The binding site on the bacterial small ribosomal subunit protein bS20 is a helical surface rich in lysine and arginine, with hydrophobic and acidic side chains among them. A binder there has to accommodate long, flexible cations while covering the nonpolar surface beside them. All structures and binding changes described here were computational predictions, not observations.

Target sequence: MPLHGSAAKRHRQSEKRRLRNKMVKTRVRSSTRRFLEFVDEKAGEEAQNQYREVSSLLDRAVSKGVLHKNTAARKKRRLHKMLVSLR

The starting design, a 91-residue minibinder, was the first parent: SLSQFFNEMFQLMDALDELQDQVQDPEAADQVDDLIDEILDLMADALTSGDPPSAARLRSIKERIRARIEAIEAADEDARRRRRRRRRSSS

Here is the predicted structure of the unmutated complex.
């Protein structure tokens, strides 16, 4: 049963924000998983293209306040190391 | 082998994906995200070093991650039960 008044409004806004953050994190995670699959398959060109996608999603997540800038930078460096190691 | 290590890590990530869909407590969801990041870091370290963890170390990693999964499930259940107990208003 939803609460009356301002408490109900805060609940709806909190739920809405949580869902938006989950969607952003889910896209980053799905894209990262795809990148790792290409790395595992030794598919270097596909991995490079997917890295660009992941990097873009991480930057957007920082812009939306879902991830801290330092966290995104660390994640990008780790994935980039994986990409370079395919050479 | 590195391929076996990646397969094991993908299996743990599958379990975490399922857990992410089940948890309702925001703190539990954050802990799932942190654990996924840890797995990604382990995979990146193994790839750049060229050396997957030993069988003993892999067993230890898997045990620790599965224990954290169980702890997250318990904490999420506790949070839901506390919310249920705090409801004293009649509908």
């Amino acid at each position: 049963m939803p609460l009356h008044g301002s408490a109900a409004k805060r609940h709806r806004q909190s739920e809405k924000r949580r869902l938006r953050n989950k969607m952003v994190k889910t896209r980053v995670r799905s894209s990262t998983r795809r990148f790792l699959e290409f790395v595992d398959e030794k598919a270097g060109e596909e991995a490079q293209n997917q890295y660009r996608e992941v990097s873009s999603l991480l930057d957007r997540a920082v812009s939306k306040g879902v991830l801290h800038k330092n966290t995104a930078a660390r994640k990008k460096r780790r994935l980039h190391k994986m990409l370079v190691s395919l050479r | 082998s590195l391929s076996q290590f990646f397969n094991e890590m993908f299996q743990l990530m599958d379990a975490l994906d399922e857990l992410q869909d089940q948890v309702q407590d925001p703190e539990a969801a954050d802990q799932v995200d942190d654990l996924i990041d840890e797995i990604l870091d382990l995979m990146a370290d193994a790839l750049t070093s060229g050396d997957p963890p030993s069988a003993a170390r892999l067993r230890s990693i898997k045990e620790r991650i599965r224990a954290r999964i169980e702890a997250i499930e318990a904490a999420d259940e506790d949070a839901r039960r506390r919310r249920r107990r705090r409801r004293r208003s009649s509908s």

Each candidate was compared with the parent, the best design so far, and its substitutions were carried forward only where stated.

## Candidate 1

When P to L at position 26 was introduced, the predicted complex was about as tight as before. In binder helix 2, proline had made no steady target contact. Leucine rested against target R18, to no evident benefit.

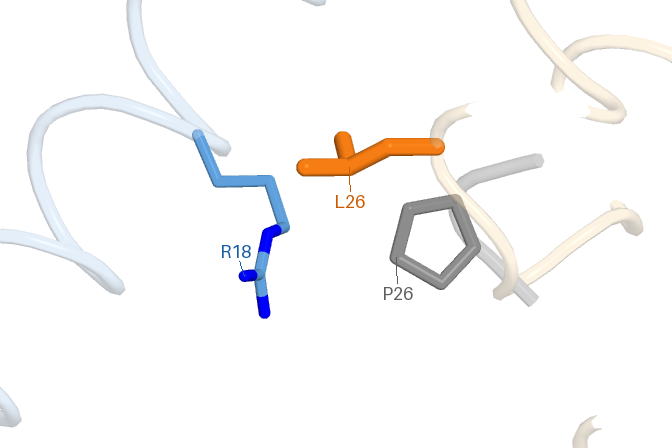
P to L at position 26 near target R18, with the old side chain gray, the new one orange and target residues blue. In every panel, a dashed line is a polar contact in that particular model; the description keeps to bonds found in a majority of the models.

## Candidate 2

Together, S to N at position 3, D to N at 37 and M to F at 43 were a predicted downgrade. In the parent, S3 had grazed target D40, D37 had paired with target K75, and M43 had lain against target L36. The variant could not be placed reliably, so lost charge and added bulk were only possible explanations.

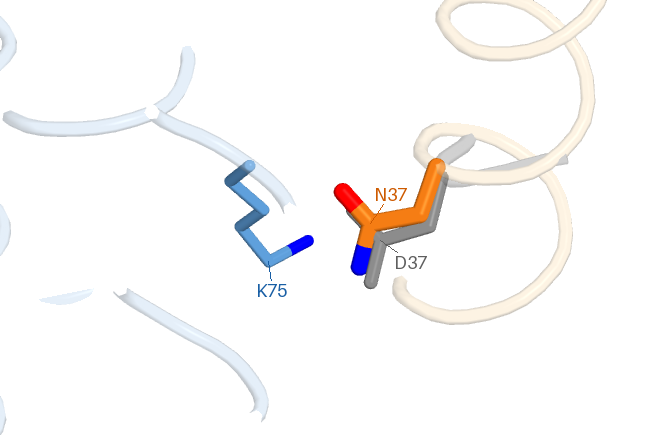
D to N at position 37 near target K75, with the variant laid onto the parent's pose.

## Candidate 3

The variant with D to N at positions 33 and 37 and A to F at 44 was dropped, with weaker predicted binding. The aspartates had formed salt bridges with target K25 and K75, and A44 had touched target R78 and M82. No dependable pose emerged. Neutralizing acids that faced lysines may have contributed.

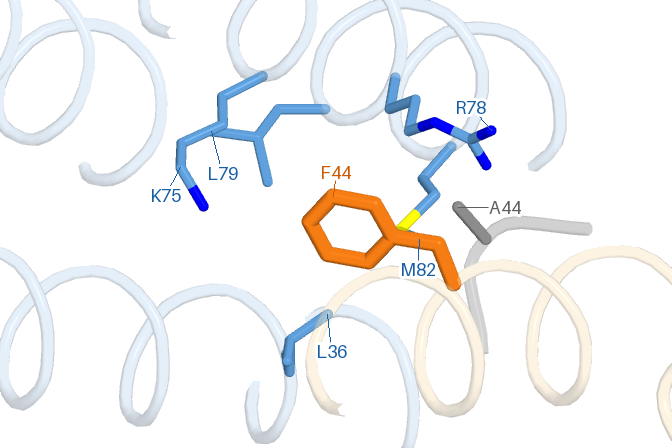
A to F at position 44 among target L36, K75, R78, L79 and M82.

## Candidate 4

F to Y at position 10 with D to A at 45 made the binder inferior to the parent in predicted binding. F10, in helix 1, had covered target L36 and E37, while D45 had paired with target R78. The new pose was uncertain, and either substitution could have been responsible.

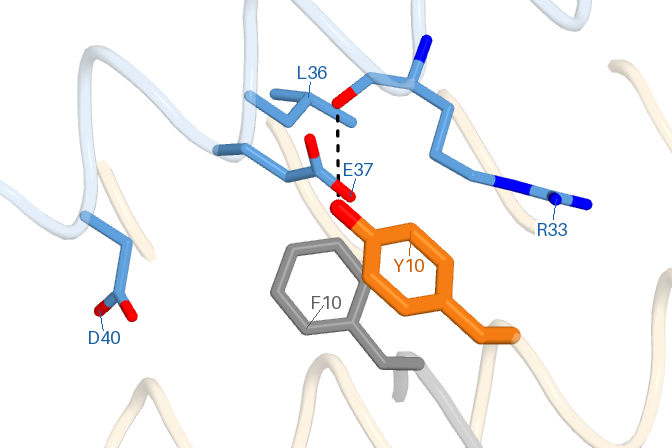
F to Y at position 10 beside target R33, L36, E37 and D40.

## Candidate 5

With Q to H at position 20 and A to G at 44, the modelled complex was weaker. Q20 had only brushed target R29, and A44 had met target R78 and M82. Glycine removes a methyl group and tends to destabilize helices, a possible cause, although the variant's contacts were unresolved.

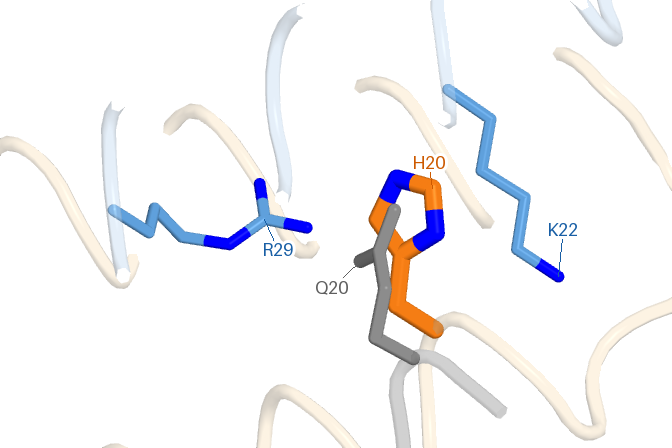
Q to H at position 20 near target K22 and R29.

## Candidate 6

D to E at position 21, L to R at 40 and D to Y at 45 amounted to a large predicted downgrade. The aspartates had paired with target K22 and R78, and L40 had lain against target T32. No reliable pose was found, but an arginine in place of an interface leucine plausibly suited this cationic surface poorly.

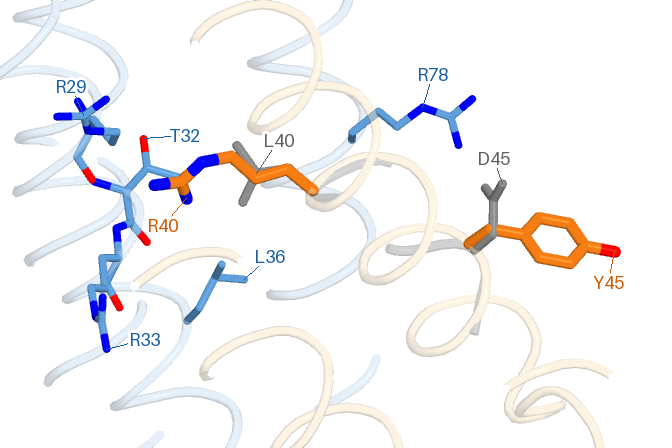
L to R at position 40 and D to Y at 45, laid onto the parent's pose near target R29, T32, R33, L36 and R78.

## Candidate 7

The variant with D to A at position 45 and E to A at 70 was set aside, with weaker computed binding and an uncertain pose. E70, in helix 3, had had no steady target contact. Losing the salt bridge from D45 to target R78 was thus the likelier cause, though reduced overall negative charge could also have mattered.

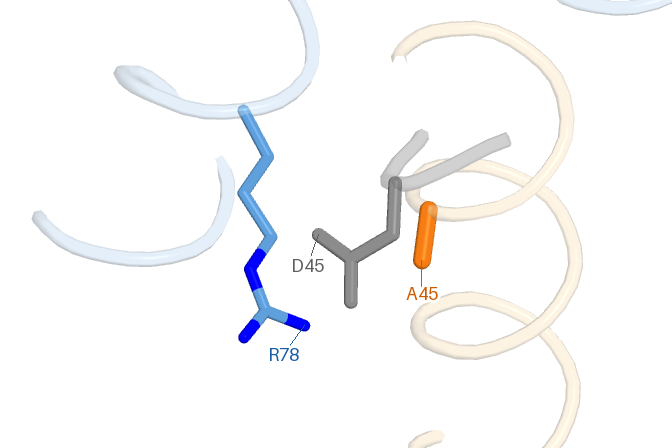
D to A at position 45 beside target R78.

## Candidate 8

F to K at position 6, Q to W at 20 and D to E at 30 left predicted binding on par with the parent. K6 kept phenylalanine's contact with target D40 and added a salt bridge. W20 leaned on target K22, where glutamine had brushed R29, while E30 lost aspartate's salt bridge to target K25. Gains and losses may have cancelled.

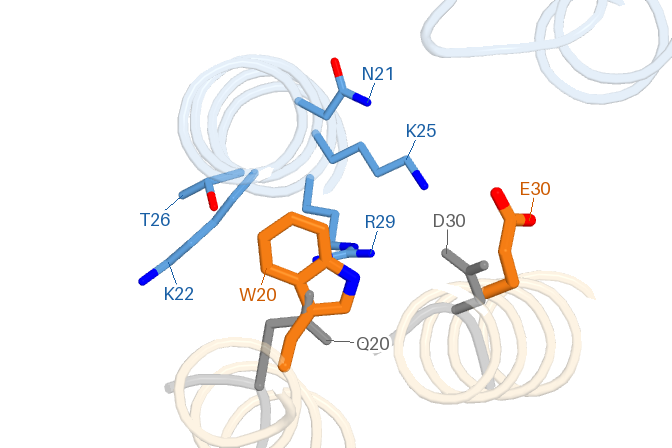
Q to W at position 20 and D to E at 30 near target N21, K22, K25, T26 and R29.

## Candidate 9

When D to F at position 17 was introduced, the predicted complex was much weaker. This helix 1 aspartate had formed a salt bridge with target R29. Phenylalanine offered no polar group in its place, and the binder could no longer be positioned with confidence.

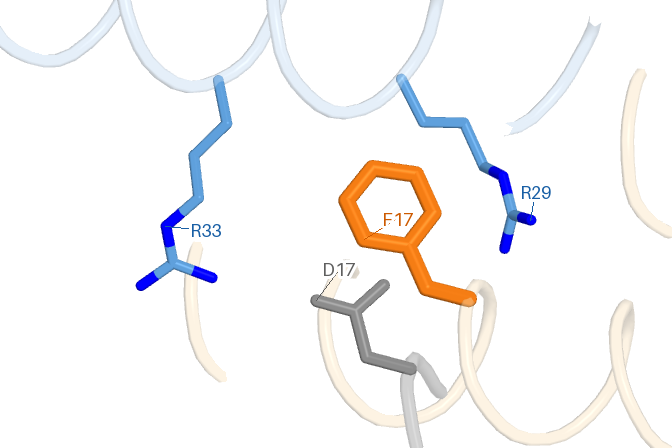
D to F at position 17 near target R29 and R33.

## Candidate 10

D to Y at position 17 was a large predicted upgrade and gave the new parent. Tyrosine lay against target R29 in place of the salt bridge, and the pose shifted. Binder D21 gained a salt bridge to R29, D37 gained one to target R74, and M13 reached target L36. Binder D33, I36 and L40 lost their respective contacts with target K25, R29 and T32.

Aromatic rings pack well against arginine, but phenylalanine's result suggested that the hydroxyl mattered too. The contacts did not show how.

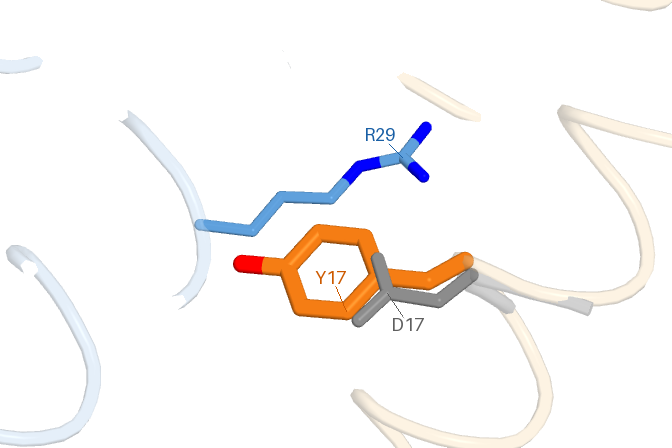
D to Y at position 17 beside target R29, with the old binder laid onto the new pose.

## Candidate 11

The variant with Q to R at position 20 and D to E at 37 was dropped, with far weaker predicted binding. Q20 had hydrogen-bonded to target R29 in the shifted pose, whereas R20 sat near target K25, inviting repulsion. D37 had paired with target R74 and K75, and the longer E37 paired with K75 and R78 instead. Either change could have hurt.

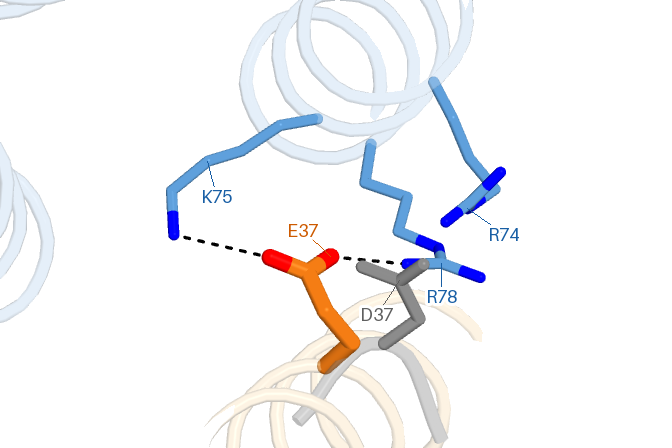
D to E at position 37 among target R74, K75 and R78.

## Candidate 12

F to W at position 10 with Q to Y at 20 made predicted binding far inferior to the parent's. W10 retained contact with target R33, L36 and E37, while Y20 traded the hydrogen bond to target R29 for packing against K22 and R29. The pose moved, perhaps to fit the larger side chains. Binder T48 reached target K81, but S3 lost its hydrogen bond to target D40 and M13 left target L36.

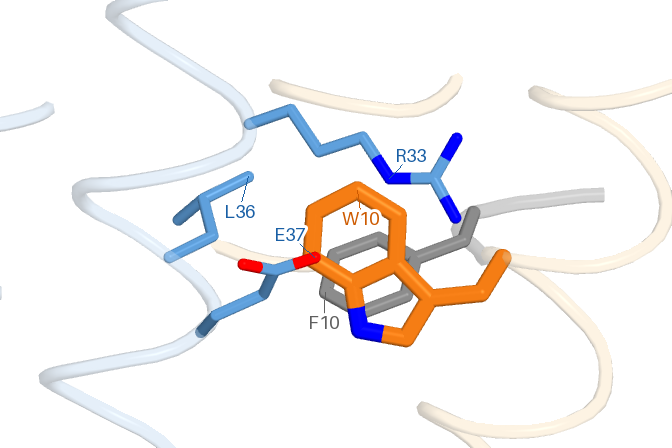
F to W at position 10 against target R33, L36 and E37.

## Candidate 13

With I to T at position 36 and D to A at 45, the modelled complex was tighter, and both were carried forward. Isoleucine had only grazed target K75, whereas threonine hydrogen-bonded to it. Binder D33 gained contact with target T71, and D34 paired with target R74.

A45 gave up a salt bridge to target K81. Earlier candidates with this alanine had scored worse, but D45 had then paired with target R78, so its value may have depended on the pose.

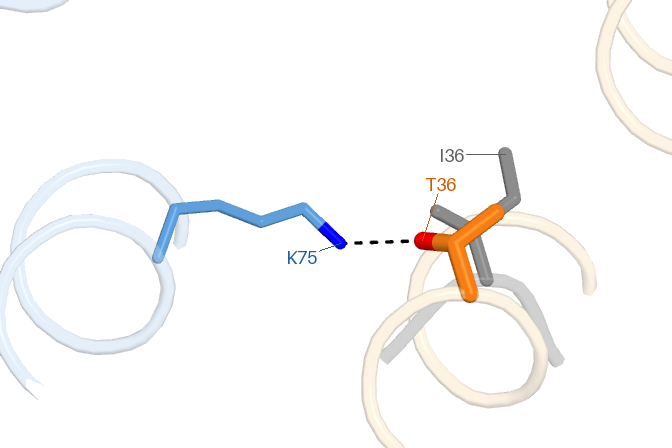
I to T at position 36 beside target K75.

## Candidate 14

F to I at position 10 was neutral for predicted binding. Isoleucine kept target R33 and L36 but lost E37, while binder D37, M43 and A44 gained contacts with target R78, M82 and K81, respectively. An aromatic ring appeared dispensable here.

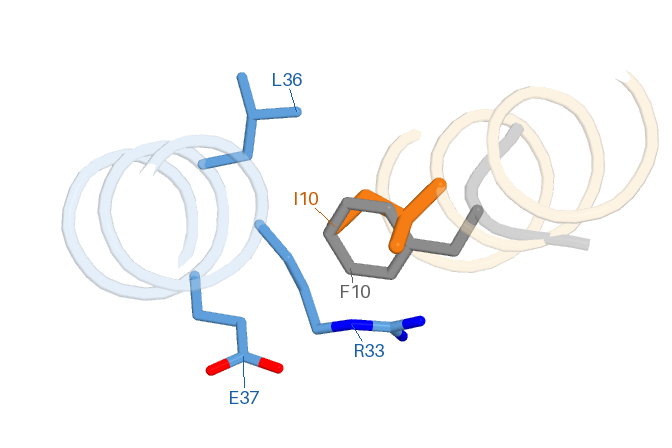
F to I at position 10 near target R33, L36 and E37.

## Candidate 15

The variant with L to Y at position 47 was rejected, with far weaker computed binding. Tyrosine kept leucine's contacts with target V39, M82 and L86 and added S85, and binder F6 reached M82. However, binder D21 and D34 lost salt bridges to target R29 and R74, and D33 left target T71. The bulkier, more polar ring may have fitted this hydrophobic patch poorly, disturbing distant contacts.

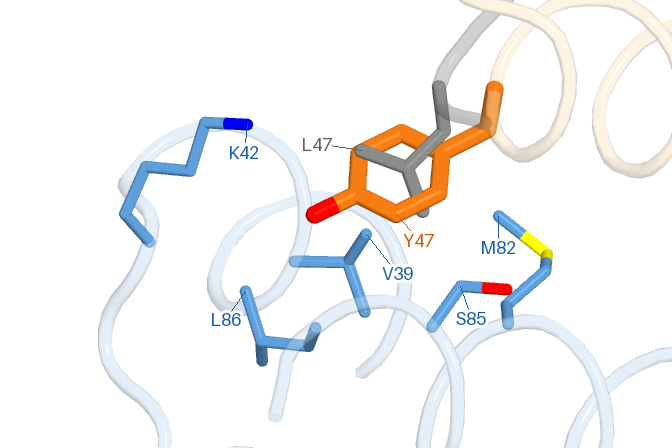
L to Y at position 47 among target V39, K42, M82, S85 and L86.

## Candidate 16

L to V at position 2, D to R at 34 and A to Y at 44 made predicted binding superior to the parent's, and all were kept. V2, like leucine, only skimmed target D40. R34 lay against target R74 despite their like charges, and binder D30 took over the salt bridge. Y44 extended alanine's contact with target M82 to K81, a plausible gain because rings pack well on methionine and lysine chains.

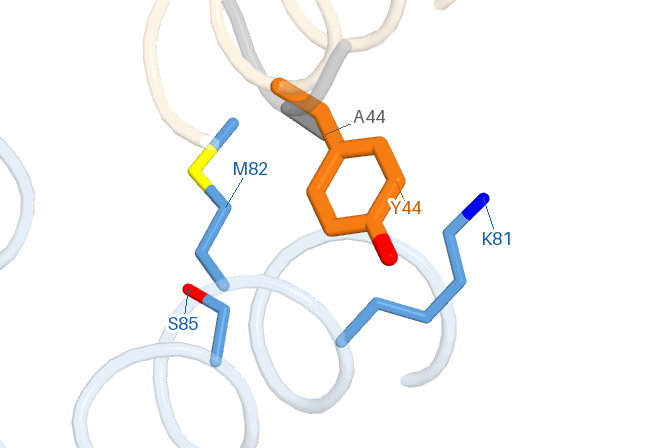
A to Y at position 44 beside target K81, M82 and S85.

## Candidate 17

When Y to W at position 17, D to Y at 21 and D to K at 41 were introduced, the predicted complex was much weaker. W17 stayed on target R29 and also reached K25 and T32. Y21 met target N21 and K25 but surrendered the salt bridges to K22 and R29, while K41 replaced attraction to target R78 with like charge. Binder Q20 also lost its hydrogen bond to R29. The lost acids probably outweighed the added packing.

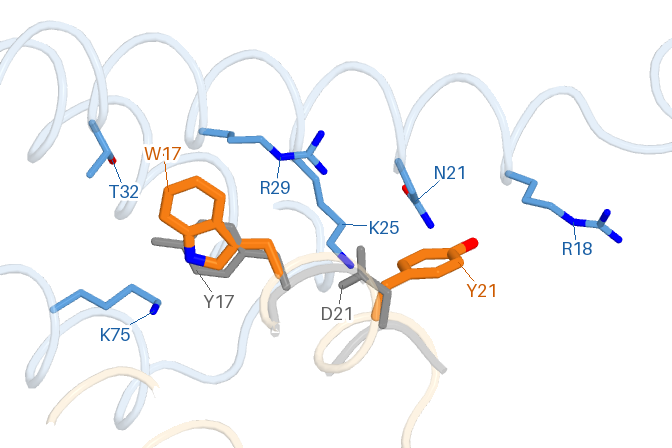
Y to W at position 17 and D to Y at 21 near target R18, N21, K25, R29, T32 and K75, with the old binder laid onto the new pose.

## Candidate 18

R to D at position 34 was a neutral substitution for predicted binding. Aspartate restored the salt bridge to target R74 as binder D30 lost its own. This suggested that either acid could serve, and that R34 had not driven candidate 16's gain.

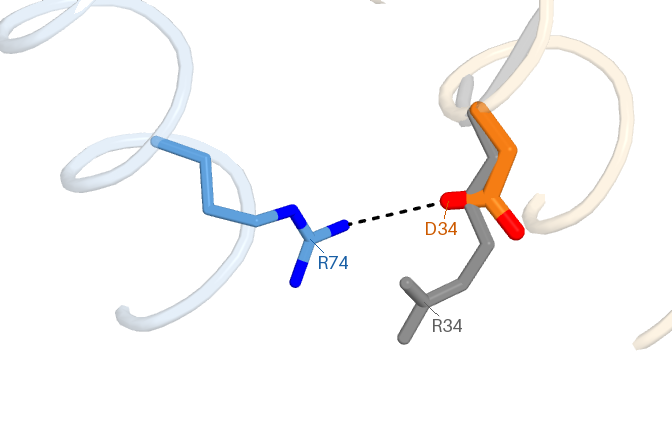
R to D at position 34 beside target R74.

## Candidate 19

The variant with V to A at position 2 showed no clear predicted gain or loss. Both side chains only skimmed target D40. Binder D30 lost its salt bridge to target R74 without evident cost.

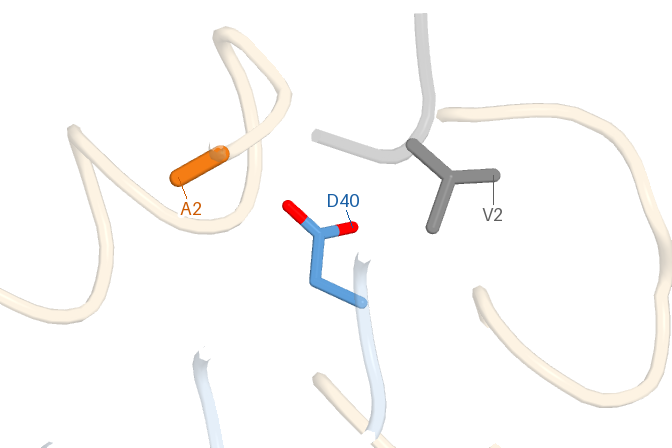
V to A at position 2 near target D40, with the old binder laid onto the new pose.

## The final design and the target's preferences

Candidate 16 was best overall, with a confidently modelled interface and far better predicted binding than the start. It differed from the start at V2, Y17, R34, T36, Y44 and A45.

Final sequence: SVSQFFNEMFQLMDALYELQDQVQDPEAADQVDRLTDEILDLMYAALTSGDPPSAARLRSIKERIRARIEAIEAADEDARRRRRRRRRSSS

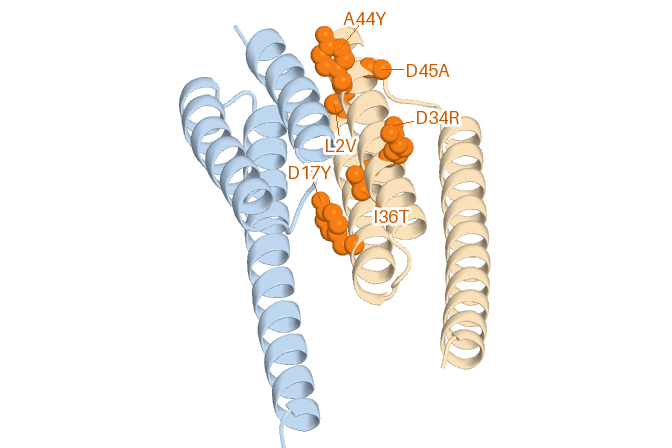
The final complex, with the target pale blue, the binder pale orange and the side chains changed from the start as orange spheres.

The predictions favored tyrosine at binder position 17 against target R29, the clearest single gain. Around it, the preferred pattern was polar: D14 facing target R33, Q20 bonding to R29, and D21 pairing with K22 and R29. On helix 2, binder D37 and D41 engaged the target's R74, K75 and R78 cluster, and T36 offered a hydroxyl to K75.

The nonpolar side of the interface rested on binder F10 (or isoleucine), L40, M43 and L47, which together covered target L36, V39, L79 and M82. Y44 added a ring against target K81 and M82, although neither it nor T36 was tested alone. Binder positions 2, 26 and 34 tolerated the alternatives tried singly.

The predictions argued directly against phenylalanine at binder position 17 and tyrosine at 47. Less certainly, because they came with other substitutions, they disfavored cations at 20, 40 and 41, larger rings at 10, and replacing the aspartates at 21 and 37.